# Substitutions in a nanobody directed at a DUF4145 domain-containing protein

The target was a bacterial DUF4145 domain-containing protein: MPRALVANTRGYIEKVVDQVNGCYEKGWFDGCAVMMRRLLETLIIECFEKHGIANKIKDTRNGDFLYLSELIGHTLKERAWNLGRNSKRALPILKAVGDQSAHSRRYNAHREDIDKLLPDFRTACQELLYIAGLK

The starting nanobody, numbered sequentially like the target, was: QVQLQESGGGLVQAGGSLRLSCAASGITLSTYDMAWYRQTPGKQRERIAIISNFRVKLYVDSVKGRFTISRDDAKNTMYLQMNSLIPEDTAVYYCNLFRESTTKSKDFWGRGTQVTVSS

The two are predicted to dock like this:
Amino acid sequence: MPRALVANTRGYIEKVVDQVNGCYEKGWFDGCAVMMRRLLETLIIECFEKHGIANKIKDTRNGDFLYLSELIGHTLKERAWNLGRNSKRALPILKAVGDQSAHSRRYNAHREDIDKLLPDFRTACQELLYIAGLK
Amino acid sequence: QVQLQESGGGLVQAGGSLRLSCAASGITLSTYDMAWYRQTPGKQRERIAIISNFRVKLYVDSVKGRFTISRDDAKNTMYLQMNSLIPEDTAVYYCNLFRESTTKSKDFWGRGTQVTVSS
């Protein structure tokens, strides 16, 4: 993930990207997948906040953000923006790989698992950063 | 009250097949991700397959190509088709519904069904 893509966005976004890149460089591909999932969650929330529609992704009873599967559902159906076809397909996949990497003792993400995801991950992040007004 | 009930376990010879079912009640599956876990005595439960609410399927290497997870939200049921069974697949199999975010998680578990693969 090019660092320049997230430069001058938010300190916490930059830190998450540093963790994605650090895990990848060290060969920690389960950690990489988990941090990629966290980045997507963060960027989705930024999109809804920028557009003044964060209430659509909050639990009406307590104001907490919804679960990531619901955030992705709202992101894909939201009419305030357009995501490319590859980004729409990639969001559920990136979540699922991150979920499996976080919770399975015997699941070991391989370099190849991450490498196939990287082009679409990069593109999805670029689109979400643009929608969020951060680039 | 959410309840998950597994069925379809039992004794099978190596090379055989079983289909596990997990019926849910008290909940609508459409926003949940679903998983199968298994546990052998003395070991921790292992998540072996997931199917997301967007129908993305992932498997651990030890079952990839042999097991297939599926879901039928209209019947409130999840399935695990297990082919080419080997004695190492002997375990208690649990179904799991889950949702999570960076800050919170929610999950429900079935009571488990025994699968025994004889050589």

No binding was measured; all structures and outcomes described here were computed predictions.

## Trial 1: T102I and K104Y

The CDR3 substitutions T102I and K104Y gave a large predicted loss against the starting design. Binder T102 had made hydrogen bonds to target E41, while binder K104 had bonded to the backbone of target F65 and rested against Y67. The variant could not be placed reliably, so lost polar contacts were only a possible cause.

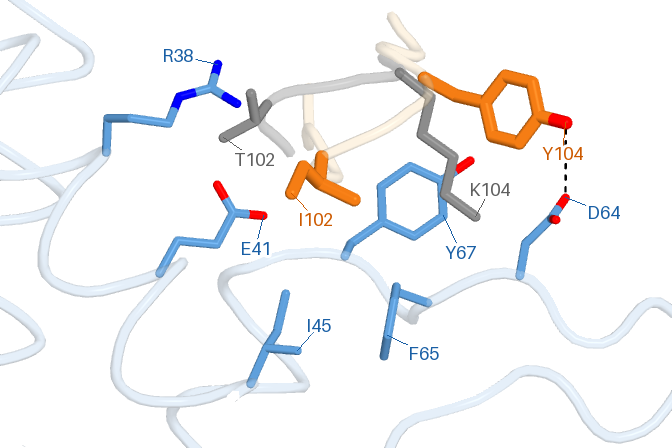
T102I and K104Y, with old side chains in gray, new ones in orange and target residues, including E41, F65 and Y67, in blue. Only one of the repeated predictions is pictured each time, with dashes for its possible hydrogen bonds; some don't hold up in repeat predictions, and the text doesn't count them.

## Trial 2: S101F and K104Y

Pairing S101F with K104Y was computed to be strongly unfavorable, and the starting design remained the running best. Binder S101 had lightly contacted target E41 and L66 to L68, where a phenyl ring may have lacked room. Again no dependable binding mode emerged. K104Y was common to both losses, but was not tested alone.

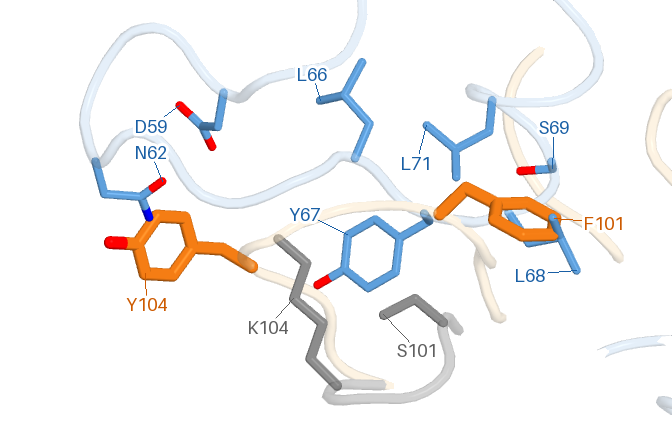
S101F and K104Y laid onto the earlier design's pose, near target L66, Y67 and L68.

## Trial 3: F98Y, T102E and S105T

With F98Y, T102E and S105T in CDR3, the nanobody was more likely to bind, by the model, and became the running best. Binder Y98 kept the phenylalanine's packing against target D99 and added a hydrogen bond, as its hydroxyl allows. Binder E102 formed a salt bridge with target R38 and retained a backbone hydrogen bond to target E41, despite their like charges. Binder T105, like the serine, only grazed target Y67. The new polar contacts plausibly explained the gain, although their contributions could not be separated.

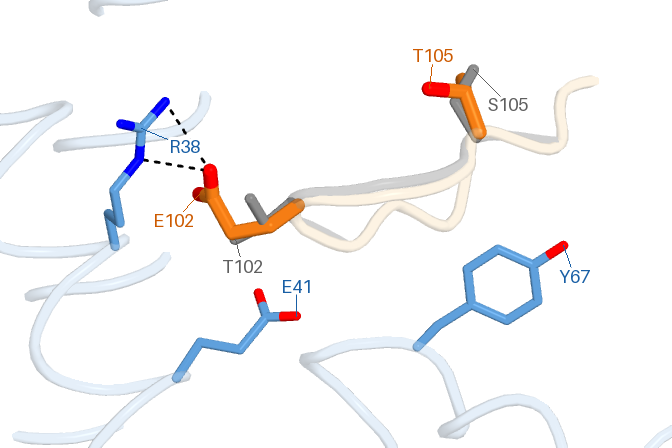
T102E and S105T with target R38, E41 and Y67.

## Trial 4: T31S and S101G

T31S in CDR1 and S101G in CDR3 produced a large predicted loss and were discarded. Binder S31 preserved the backbone hydrogen bond to target S69 but lacked the threonine's packing against E70. Binder G101 made only marginal contacts, as the serine had. These small changes hardly explained so large a loss, though glycine may have made CDR3 too flexible.

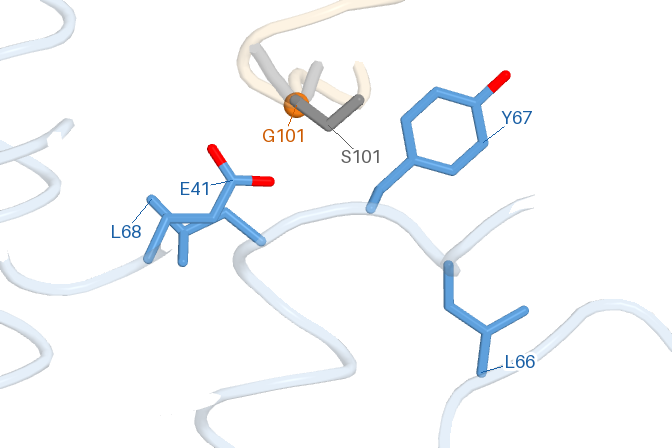
S101G with target E41, L66, Y67 and L68.

## Trial 5: I50L, F54V and V56A

The CDR2 substitutions I50L, F54V and V56A left the nanobody far less likely to bind, by the model. In the running best, binder I50 lay against target A96 and Q100, F54 against I72, G73, L76 and P92, and V56 against P92, I93 and A96. The variant's placement was uncertain, but valine and alanine would probably cover less of this largely nonpolar surface.

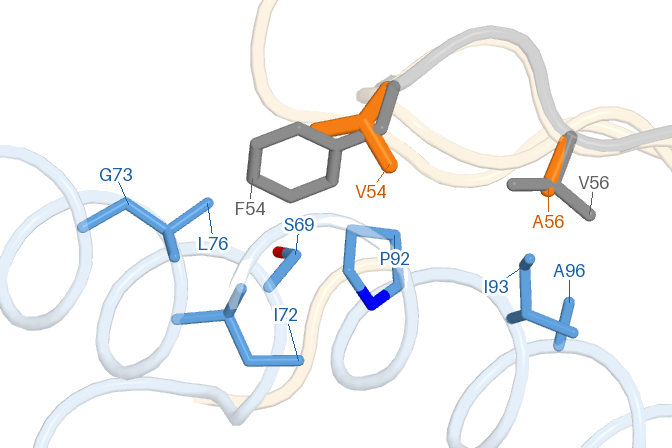
F54V and V56A superimposed on the earlier pose, with target I72, L76, P92, I93 and A96.

## Trial 6: F54P, Y59W and Y98T

Together, F54P, Y59W and Y98T were computed to be highly unfavorable. They removed the binder's F54 ring from the nonpolar patch and its Y98 from beside target D99, while enlarging CDR2 residue Y59, which had only brushed target Q100 and Y107. No trustworthy complex was obtained, and the loss of either contacting ring could have mattered.

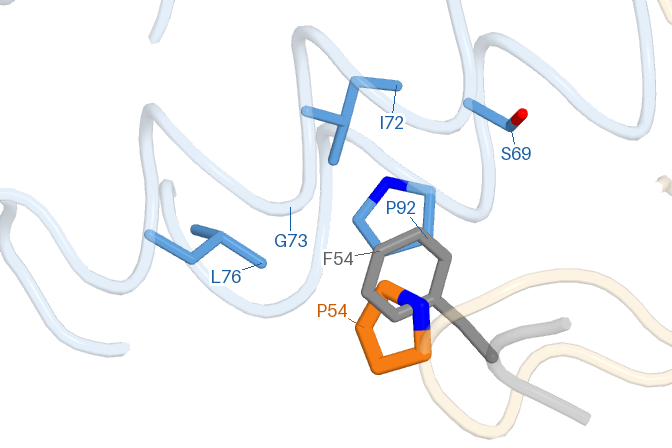
F54P with target S69, I72, G73, L76 and P92.

## Trial 7: T31I and L58V

T31I in CDR1 and L58V in CDR2 brought a predicted gain and entered the running best. Binder I31 gave up the threonine's hydrogen bond to target S69 and its packing against E70, leaving only a faint contact with S69. Binder V58 met target A96, V97 and Q100, as the leucine had. Elsewhere, binder R47 gained a backbone hydrogen bond to target Q100, and binder F54 settled against target S69. A slight reseating of the nanobody may therefore have outweighed the lost contacts.

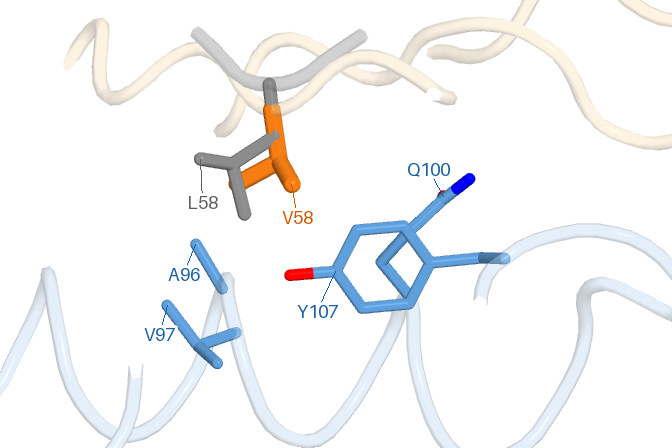
L58V with target A96, V97, Q100 and Y107.

## Trial 8: V58I and E102D

The variant carrying V58I and E102D was less likely to bind, by the model, and was not retained. Binder I58 still met target A96 and Q100 but no longer V97. Binder D102 kept the salt bridge to target R38 and the backbone hydrogen bond to E41, but the shorter acid ceased to pack against E41. Conserving the chemistry was apparently insufficient when the shapes changed.

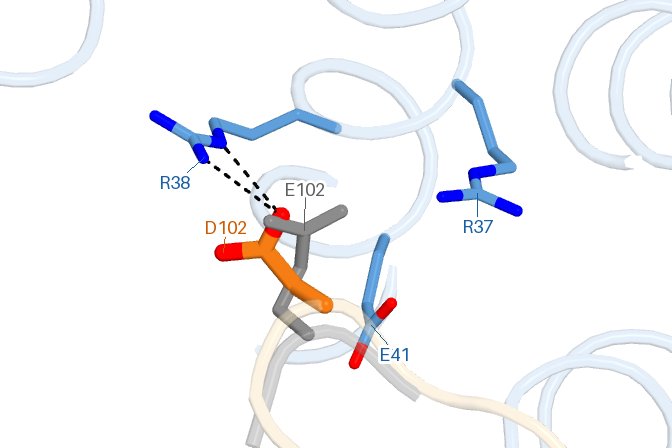
E102D with target R37, R38 and E41.

## Trial 9: V58T and Y59R

Introducing V58T and Y59R into CDR2 led to a large predicted loss. Binder T58 stayed against target A96 but exchanged packing against V97 and Q100 for a hydrogen bond to Q100. Binder R59 skimmed target Y107, where the tyrosine had held no persistent contact. Binder R47 also lost its backbone bond to target Q100, and binder E102 its packing against target E41. The new hydrogen bond may have been poor compensation for nonpolar contact, although the added charge could also have contributed.

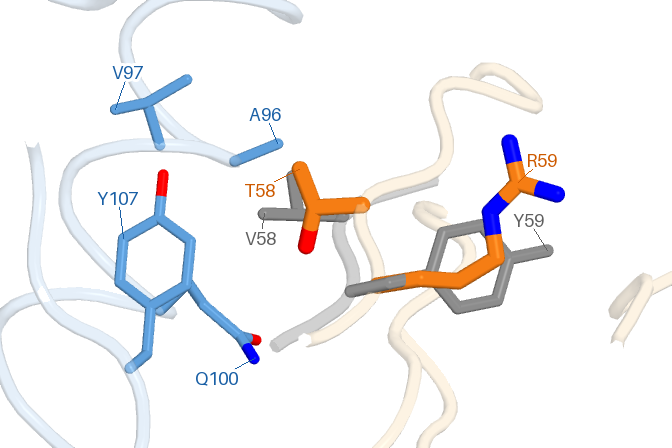
V58T and Y59R with target A96, V97, Q100 and Y107.

## Trial 10: M34L and S52T

M34L in CDR1 and S52T in CDR2 were computed to be favorable, giving a new running best. Binder S52 had made no consistent contact, whereas T52, with its extra methyl group, lay against target A96. Neither methionine nor leucine at binder position 34 engaged the target steadily. Fuller coverage of A96 was a plausible explanation, but an internal effect of L34 could not be excluded.

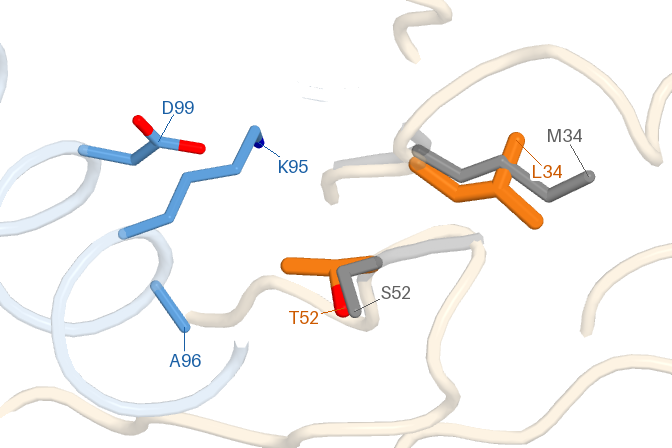
M34L and S52T with target K95, A96 and D99.

## Trial 11: I50T, Y98H and E102R

I50T, Y98H and E102R made the nanobody much less likely to bind, by the model. Binder T50 hydrogen-bonded to target Q100 but lost the isoleucine's packing against A96 and Q100. Binder H98 abandoned target D99 and only grazed H103. Binder R102 formed a salt bridge with target E41 and a hydrogen bond to T42, yet brought positive charge near R38, the glutamate's former partner. Binder K104 also lost its bond to the backbone of target F65. The new polar contacts apparently did not repay these costs.

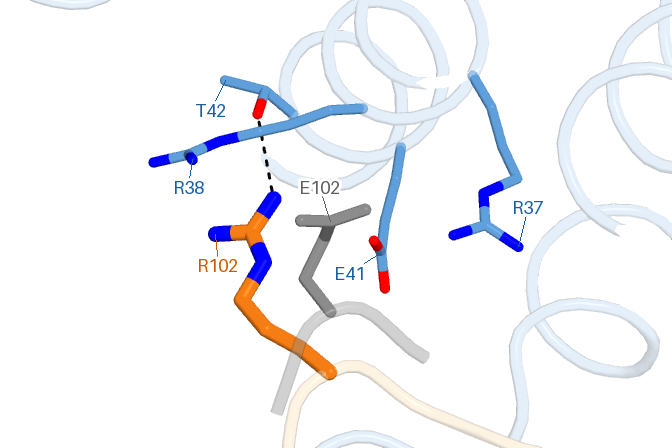
E102R with target R37, R38, E41 and T42.

## Trial 12: D33L, Y98G and S101H

For D33L, Y98G and S101H, the predicted loss was large. Leucine could not reproduce the salt bridge from binder D33, in CDR1, to target K95, and glycine offered no side chain to target D99. Histidine added bulk where binder S101 had rested against target Y67. Any of these could have been responsible, and the model found no convincing arrangement of the complex.

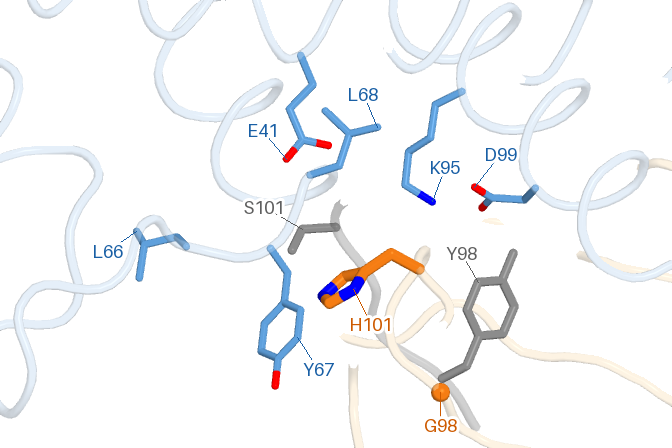
Y98G and S101H laid onto the earlier pose, with target E41, Y67, K95 and D99.

## Trial 13: N53F and F54S

The adjacent CDR2 substitutions N53F and F54S were computed to be strongly unfavorable. Binder N53 had scarcely reached target S69, whereas F54 had covered target S69, I72, G73 and P92. Although the variant's contacts were unresolved, the result suggested that a ring one position earlier could not stand in for F54.

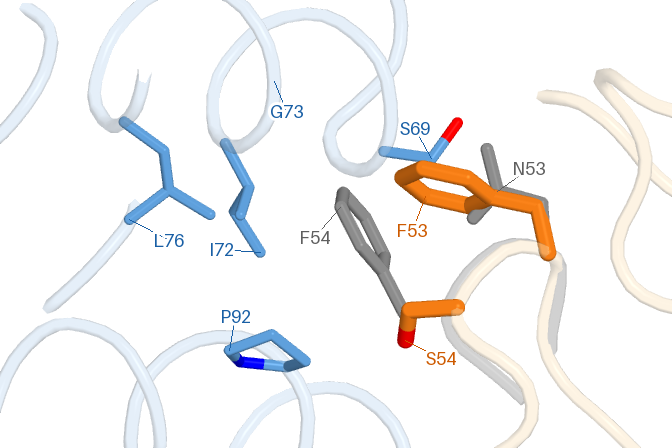
N53F and F54S overlaid on the earlier pose, with target S69, I72, G73 and P92.

## Trial 14: I31N, Y98K and K104A

Combining I31N, Y98K and K104A caused a large predicted loss. Binder I31 had been peripheral, but alanine removed the binder side chain that reached target F65 and Y67. Lysine at binder position 98 could in principle pair with target D99, though without the tyrosine's flat packing surface. The complex was too uncertain to show whether it did.

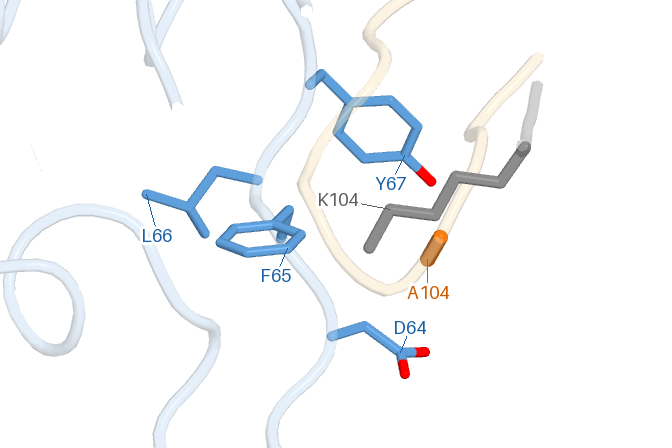
K104A superimposed on the earlier pose, with target D64, F65, L66 and Y67.

## Trial 15: Y98L, S101R and E102D

With Y98L, S101R and E102D, the nanobody was far less likely to bind, by the model, and the running best stood. Binder L98 lacked a hydroxyl for target D99, R101 put a long charged chain where serine had met target Y67, and D102 shortened the acid facing target R38. Without a reliable placement, these possible costs could not be distinguished.

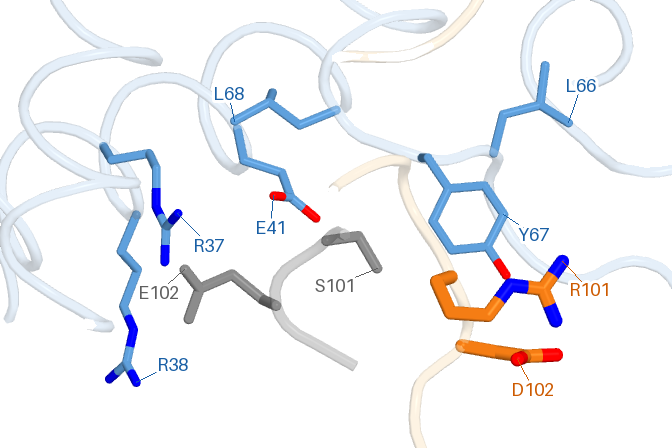
S101R and E102D laid onto the earlier pose, with target R37, R38, E41 and Y67.

## The final design and the target's preferences

The overall best design came from trial 10 and carried T31I, M34L, S52T, L58V, F98Y, T102E and S105T. It showed a large predicted gain over the start, with a confidently modelled interface.

Its sequence was: QVQLQESGGGLVQAGGSLRLSCAASGITLSIYDLAWYRQTPGKQRERIAIITNFRVKVYVDSVKGRFTISRDDAKNTMYLQMNSLIPEDTAVYYCNLYRESETKTKDFWGRGTQVTVSS

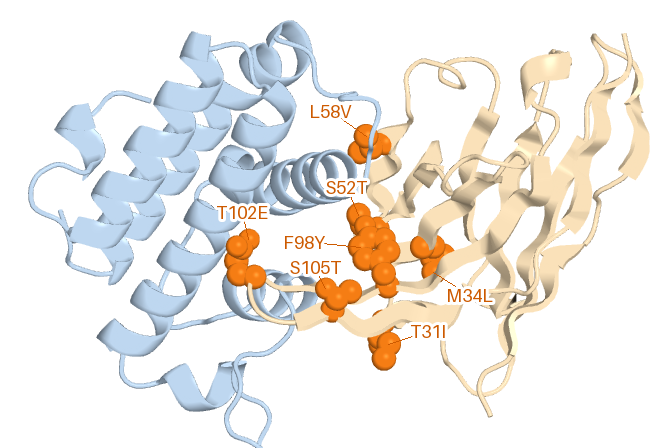
The final complex, with the target in pale blue, the binder in pale orange and side chains differing from the start as orange spheres.

The predictions favored nonpolar CDR2 contacts with the target helices around I72, P92 and A96. These came from an aromatic ring at binder position 54 and the β-branched side chains of I50, T52, V56 and V58.

In CDR3, they favored tyrosine at 98 facing target D99, a small serine at 101, glutamate at 102 facing target R38, and lysine at 104 beside target F65 and Y67. Salt bridges from binder D33, E46, R99 and E100 to target K95, R106, E70 and R37, respectively, also persisted, although none was tested in isolation.

Designs that shrank the binder's F54, made positions 50 or 58 polar, replaced Y98, S101 or K104, or shortened or reversed the charge of E102 were computed to be unfavorable. Because every trial combined substitutions, these were patterns to avoid rather than established effects of single residues.